The starting design was a 118-residue nanobody directed at a LysR family transcriptional regulator from Sphingobium fluviale.

Target sequence, possibly a single domain of the protein: MINAGRKRISRVNVRTFDIGKFDLNLLRALHMLLRERNVTRAANELHVTQQAMSGSLKRLRQHFDDPLFIRVGQHLEPTPMVLIFIES

Starting binder: EVQLVESGGGLVQPGGSLRLSCAASDYSFSDYIFGWYRQAPGKGREFVAAILWRRVTSYADSVKGRFTISRDNSKNTVYLQMNSLRAEDTAVYYCAADPVSRPGENYWGQGTQVTVSS

All structures and outcomes here were computed, so every change in binding is a prediction rather than a measurement. Residues are numbered sequentially along each chain, not by an antibody scheme.

The binder leaned mostly on CDR2. Its L52, W53 and V56 covered a largely hydrophobic helical surface formed by target L27, L30, H31, L34, F85 and I86, while its R55 and T57 paired backbone to backbone with a target loop at F17 and I19. From the framework, F47 touched target F22 and K64 formed a salt bridge with target D18. CDR3 gathered around target R28, which made a salt bridge with binder D98. This design was the first incumbent, the running best against which a trial was judged.

Trial 1, R54→P, was predicted to bind about as well as the incumbent. In CDR2, arginine had touched only target S88, whereas proline lay against I86, E87 and S88, and binder W53 also reached target V82. The broader contact brought no clear benefit, and the edit was not kept.

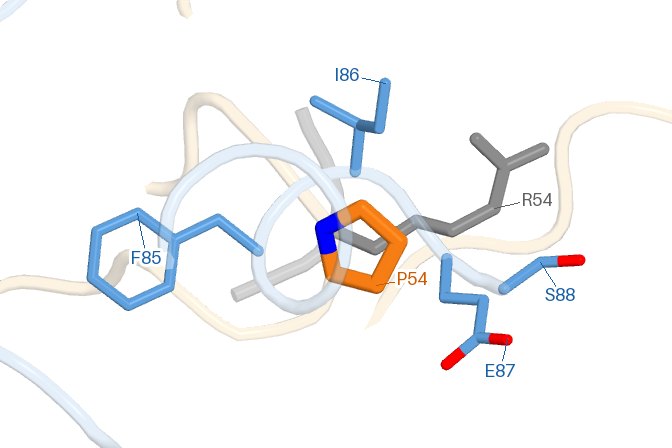
R54→P beside target F85, I86, E87 and S88, with the old side chain gray, the new one orange and the target's residues blue. In every panel, a dashed line is a polar contact in that particular model; the text follows the consensus of the predictions, so the two can differ.

Trial 2 made S30→N and left predicted binding essentially unchanged. The CDR1 serine had grazed target H31, and asparagine hydrogen-bonded to it through its own backbone. Binder R54 also gained a bond to the backbone of target S88. New hydrogen bonds often just replace bonds to water, which may explain why the incumbent stood.

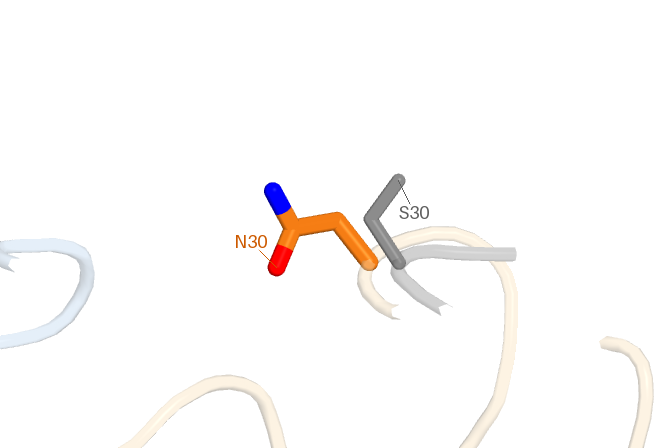
S30→N, with no target residue near enough to be drawn.

With R54→P/D98→N/P99→H, trial 3 was predicted to bind far better. Proline again spanned target I86 to S88. In CDR3, N98 gave up the salt bridge to target R28 and settled against target L24, while H99 bonded to R28 through its backbone, where proline had made no steady contact. Binder I33 and P103 lost touch with R28, and binder V56 with target L30. Replacing a proline frees the backbone, so CDR3 may have found a better fit, though no single edit can be credited. All three were carried forward in the new incumbent.

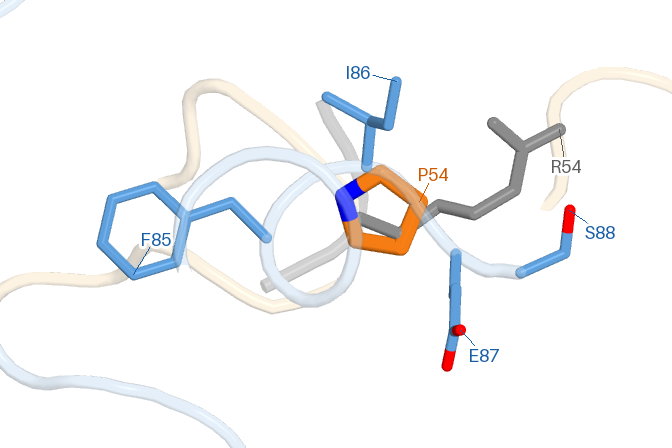
R54→P from trial 3, shown with target F85, I86, E87 and S88.

Trial 4, I33→M, gave a design predicted to bind far worse. This CDR1 residue kept its contacts with target L24 and L27 and added R28, which binder P103 also regained. The contacts do not explain the drop, although a flexible methionine may fit less well than a compact, branched isoleucine. I33 stayed.

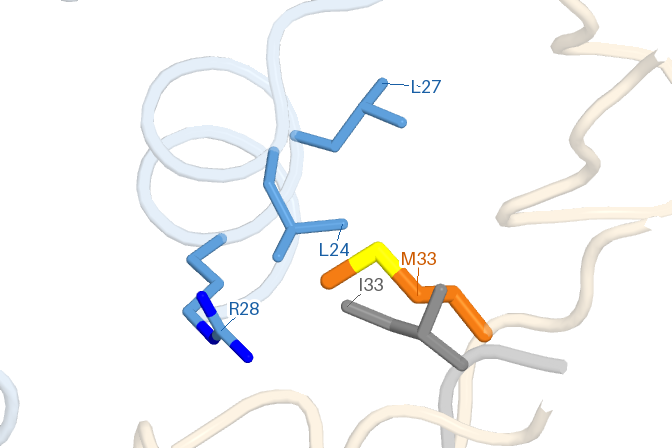
I33→M next to target L24, L27 and R28.

The CDR2 edits W53→F/R55→T/T57→N in trial 5 were predicted to make binding worse. The smaller ring at 53 no longer reached target L30, and T55 lost the salt bridge to target E87 and the hydrogen bond to the backbone of I84. N57 preserved the backbone pairing with target F17 and I19. The losses at 53 and 55 were plausible causes, but the trial could not separate them, and the incumbent remained.

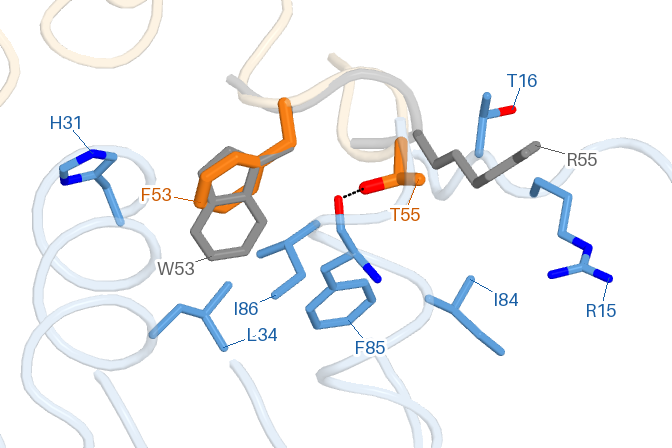
R55→T and W53→F among target R15, H31, L34, I84, F85 and I86.

Trial 6 combined R55→Y/V100→P/S101→G and was predicted to bind far worse. Tyrosine kept the backbone pairing with target F17 and F85 but lost arginine's polar links to I84 and E87. In CDR3, P100 added contact with target R28, G101 stayed peripheral, and the hydrogen bond to R28 passed from binder H99 to N98. Either loop could have been responsible, and all three edits were dropped.

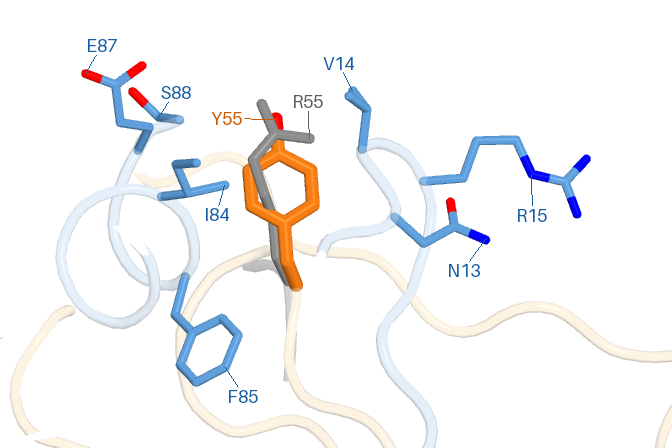
R55→Y with target V14, R15, I84, F85 and E87.

For trial 7, L52→I/V56→M/S101→L, the prediction was far worse binding. In CDR2, I52 lost target L30, while M56 reached L30 and F64 in addition to F85. In CDR3, L101 came to rest on target M32 and R35. Since contact mostly grew, the cause was unclear, though branching close to the backbone at 52 may have fitted poorly. The incumbent was retained.

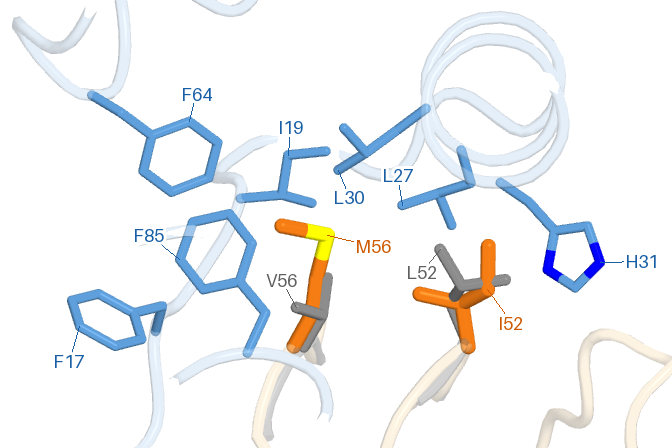
V56→M and L52→I facing target L27, L30, H31, F64 and F85.

Trial 8, V56→A/Y59→D/S101→P, was predicted to bind much like the incumbent. A56 touched target F17 instead of F85, D59 made no steady contact, and P101 met target M32. Binder D31 gained a hydrogen bond to target H31 and a salt bridge to R35, but binder I33 and F47 lost their hydrophobic contacts. Gains and losses may have cancelled, and nothing was carried forward.

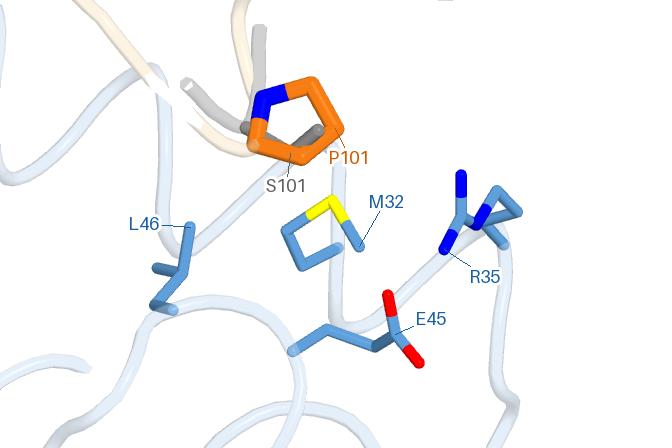
S101→P near target M32, R35, E45 and L46.

In trial 9, R55→S alone made predicted binding worse. Serine still paired with the backbone of target F17 and bonded to that of F85, but it lost target R15, I84 and the salt bridge to E87. With the position isolated, the result suggested that so short a side chain could not maintain the network between these two stretches of the target. R55 stayed.

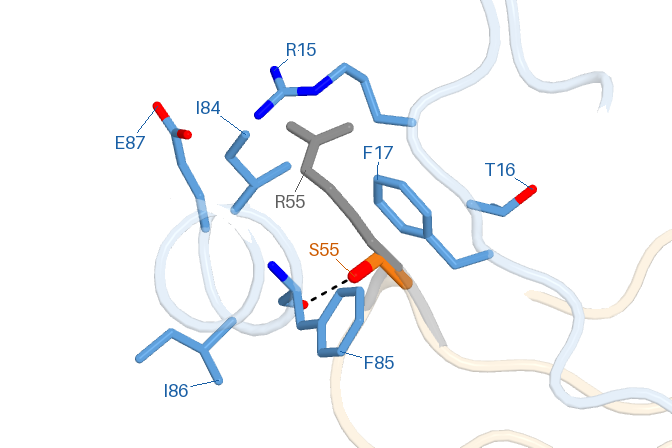
R55→S amid target R15, F17, I84, F85 and E87.

Trial 10, V56→L, was predicted to bind better. Valine had rested against target F85 alone, whereas leucine, one carbon larger, touched the rings of F17, F64 and F85. Binder L52 lost contact with target L30, but fuller occupation of this aromatic pocket apparently outweighed that. The variant became the incumbent.

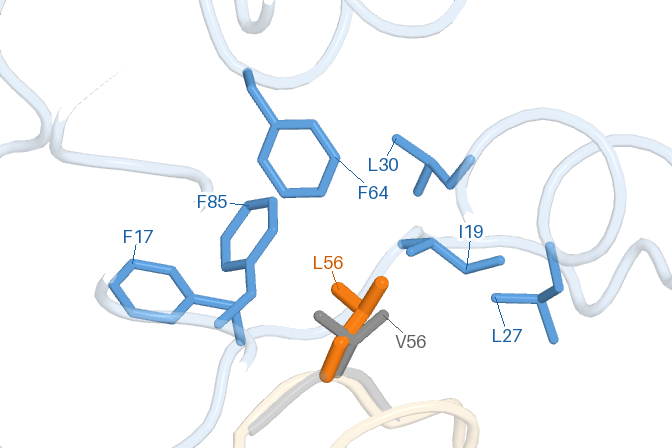
V56→L surrounded by target F17, L30, F64 and F85.

After A50→F in trial 11, the design was predicted to bind worse. The CDR2 alanine had touched target F22, and phenylalanine added L27. Farther along the loop, binder W53 gained target V82, but binder R55 lost target V14 and its salt bridge to E87. The bulky ring may have nudged the loop out of its preferred position, and the edit was discarded.

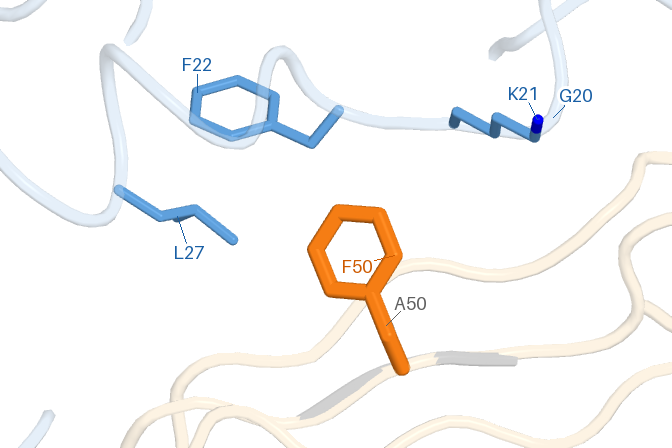
A50→F by target G20, K21, F22 and L27, with the old binder laid onto the new pose.

Trial 12 introduced P54→L, and the predicted binding was worse. Leucine touched only target S88, giving up I86 and E87. Binder R55 rearranged its hydrogen bonds, and binder L56 lost target F17. Arginine had also touched only S88 yet matched proline in trial 1, so the disturbance to the neighbours may have mattered more than the lost contacts at 54. Proline was kept.

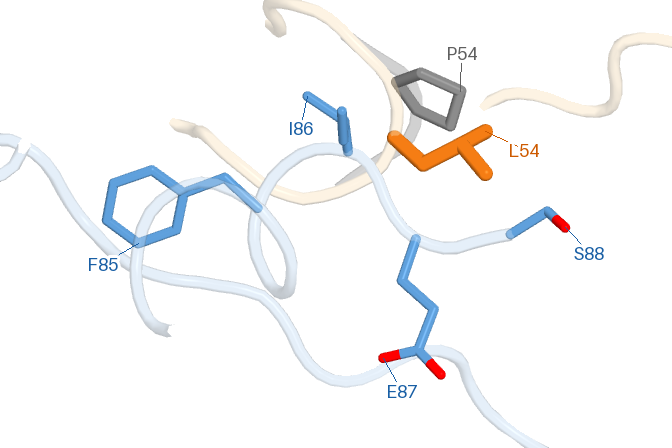
P54→L alongside target F85, I86, E87 and S88.

Trial 13, L52→E/S58→F/P103→L, was predicted to bind worse. E52 hydrogen-bonded to target H31 but brought a charge beside hydrophobic L27. F58 reached target L27 while losing serine's bond to the backbone of target G20, and L103 leaned on target R28. The pose shifted, and binder F47 and A50 came away from target F22. Charge or added bulk could have driven that shift, and the incumbent stood.

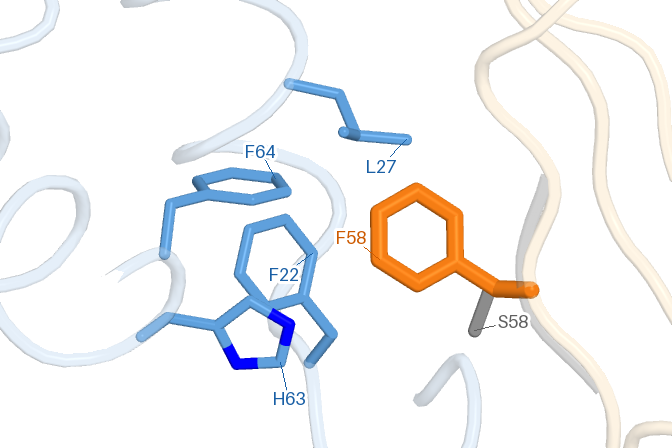
S58→F with target F22, L27, H63 and F64, the old binder overlaid on the new pose.

R55→N, in trial 14, made no appreciable difference to predicted binding. Asparagine lost the salt bridge but kept the backbone pairing with target F17 and F85, and it hydrogen-bonded to the backbones of I84 and E87. Serine, threonine and tyrosine had lacked polar links to those last two residues, so such links may matter more than positive charge. The incumbent kept R55.

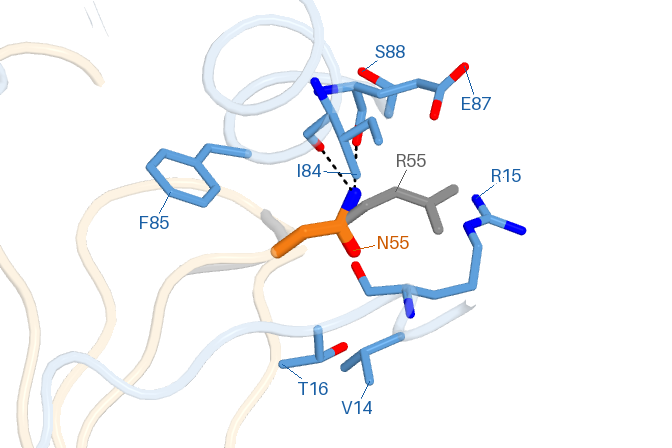
R55→N among target V14, R15, I84, F85, E87 and S88.

Trial 15 made P54→F/T57→I/N98→P and was predicted to bind far worse. In the incumbent, P54 had lain against target I86 to S88, T57 had paired with target F17 and I19, and N98 had touched target L24. The variant could not be placed reliably, so its contacts were unknown. Removing one proline and adding another may have reshaped both loops, and the edits were rejected.

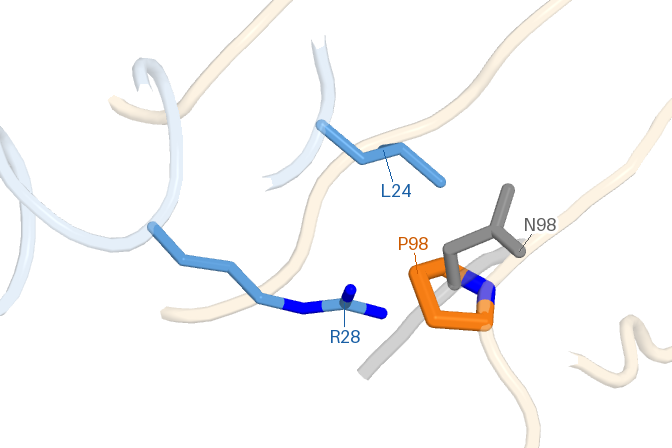
N98→P near target L24 and R28, with the variant laid onto the earlier design's pose.

With L56→D, trial 16 was predicted to bind far worse. Leucine had sat among target F17, F64 and F85, and with aspartate no trustworthy binding arrangement emerged. The likely reason was the cost of stripping water from a charged group in a pocket with no partner for it. L56 remained.

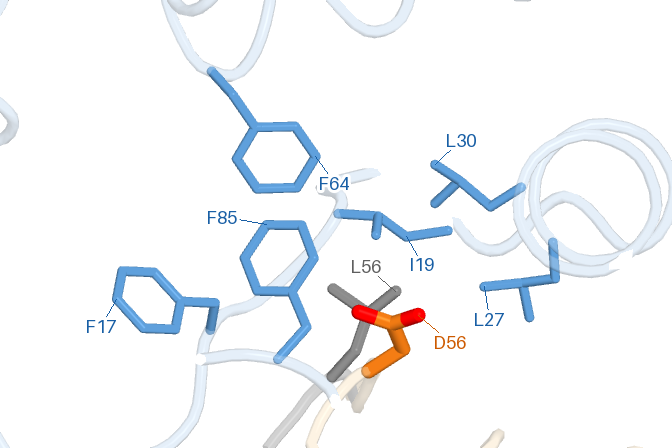
L56→D with target F17, L30, F64 and F85, the variant overlaid on the earlier design's pose.

Trial 17, S30→T/S58→M/R102→D, was predicted to bind worse. Positions 30 and 102 made little contact before or after. M58 touched target L27 but gave up F22 and the bond to the G20 backbone, while binder A50 lost target F22 and binder R55 no longer lay against target V14 and E87. This resembled trial 13 and cast suspicion on position 58, although neither trial isolated it. The incumbent was unchanged.

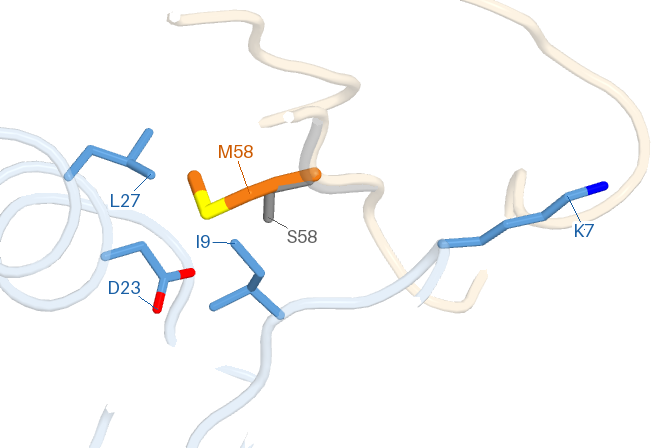
S58→M near target K7, I9, D23 and L27, with the old binder laid onto the new pose.

The best design overall came from trial 10 and carried R54→P/V56→L/D98→N/P99→H. It was predicted to bind far better than the start, with a confidently modelled interface.

Final binder: EVQLVESGGGLVQPGGSLRLSCAASDYSFSDYIFGWYRQAPGKGREFVAAILWPRLTSYADSVKGRFTISRDNSKNTVYLQMNSLRAEDTAVYYCAANHVSRPGENYWGQGTQVTVSS

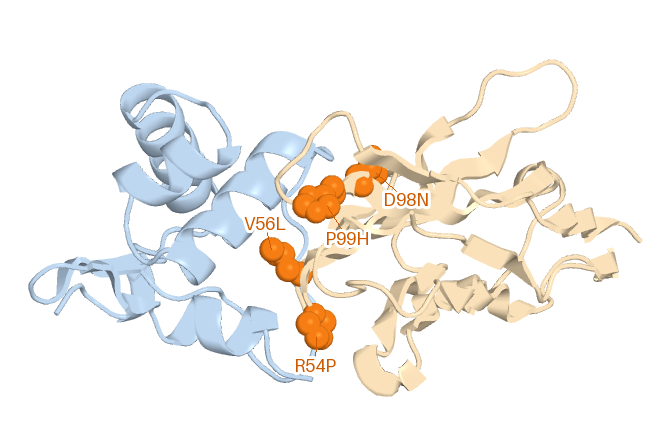
The whole final complex, with the target pale blue, the binder pale orange and the side chains that differ from the start as orange spheres.

Against this target, the predictions favored an interface carried by CDR2, with binder positions 55 and 57 pairing with the target backbone and L52 and W53 covering the helical surface. Position 56 did best with leucine in the pocket of target F17, F64 and F85. Position 55 suited arginine or asparagine, polar side chains that sustained hydrogen bonds around target I84 and E87. Around this core, the favored binder had a branched I33, a small A50, proline at 54 and, less certainly, a small polar S58. In CDR3 it had N98 and H99 facing target L24 and R28, a pair tested only together with P54.

The predictions argued against aspartate at 56, methionine at 33, a large ring at 50, leucine at 54 and serine at 55, and more tentatively against bulk at 58. Extra contact alone was a poor guide: a larger side chain was favored when it matched a hydrophobic pocket and left the backbone pairing intact.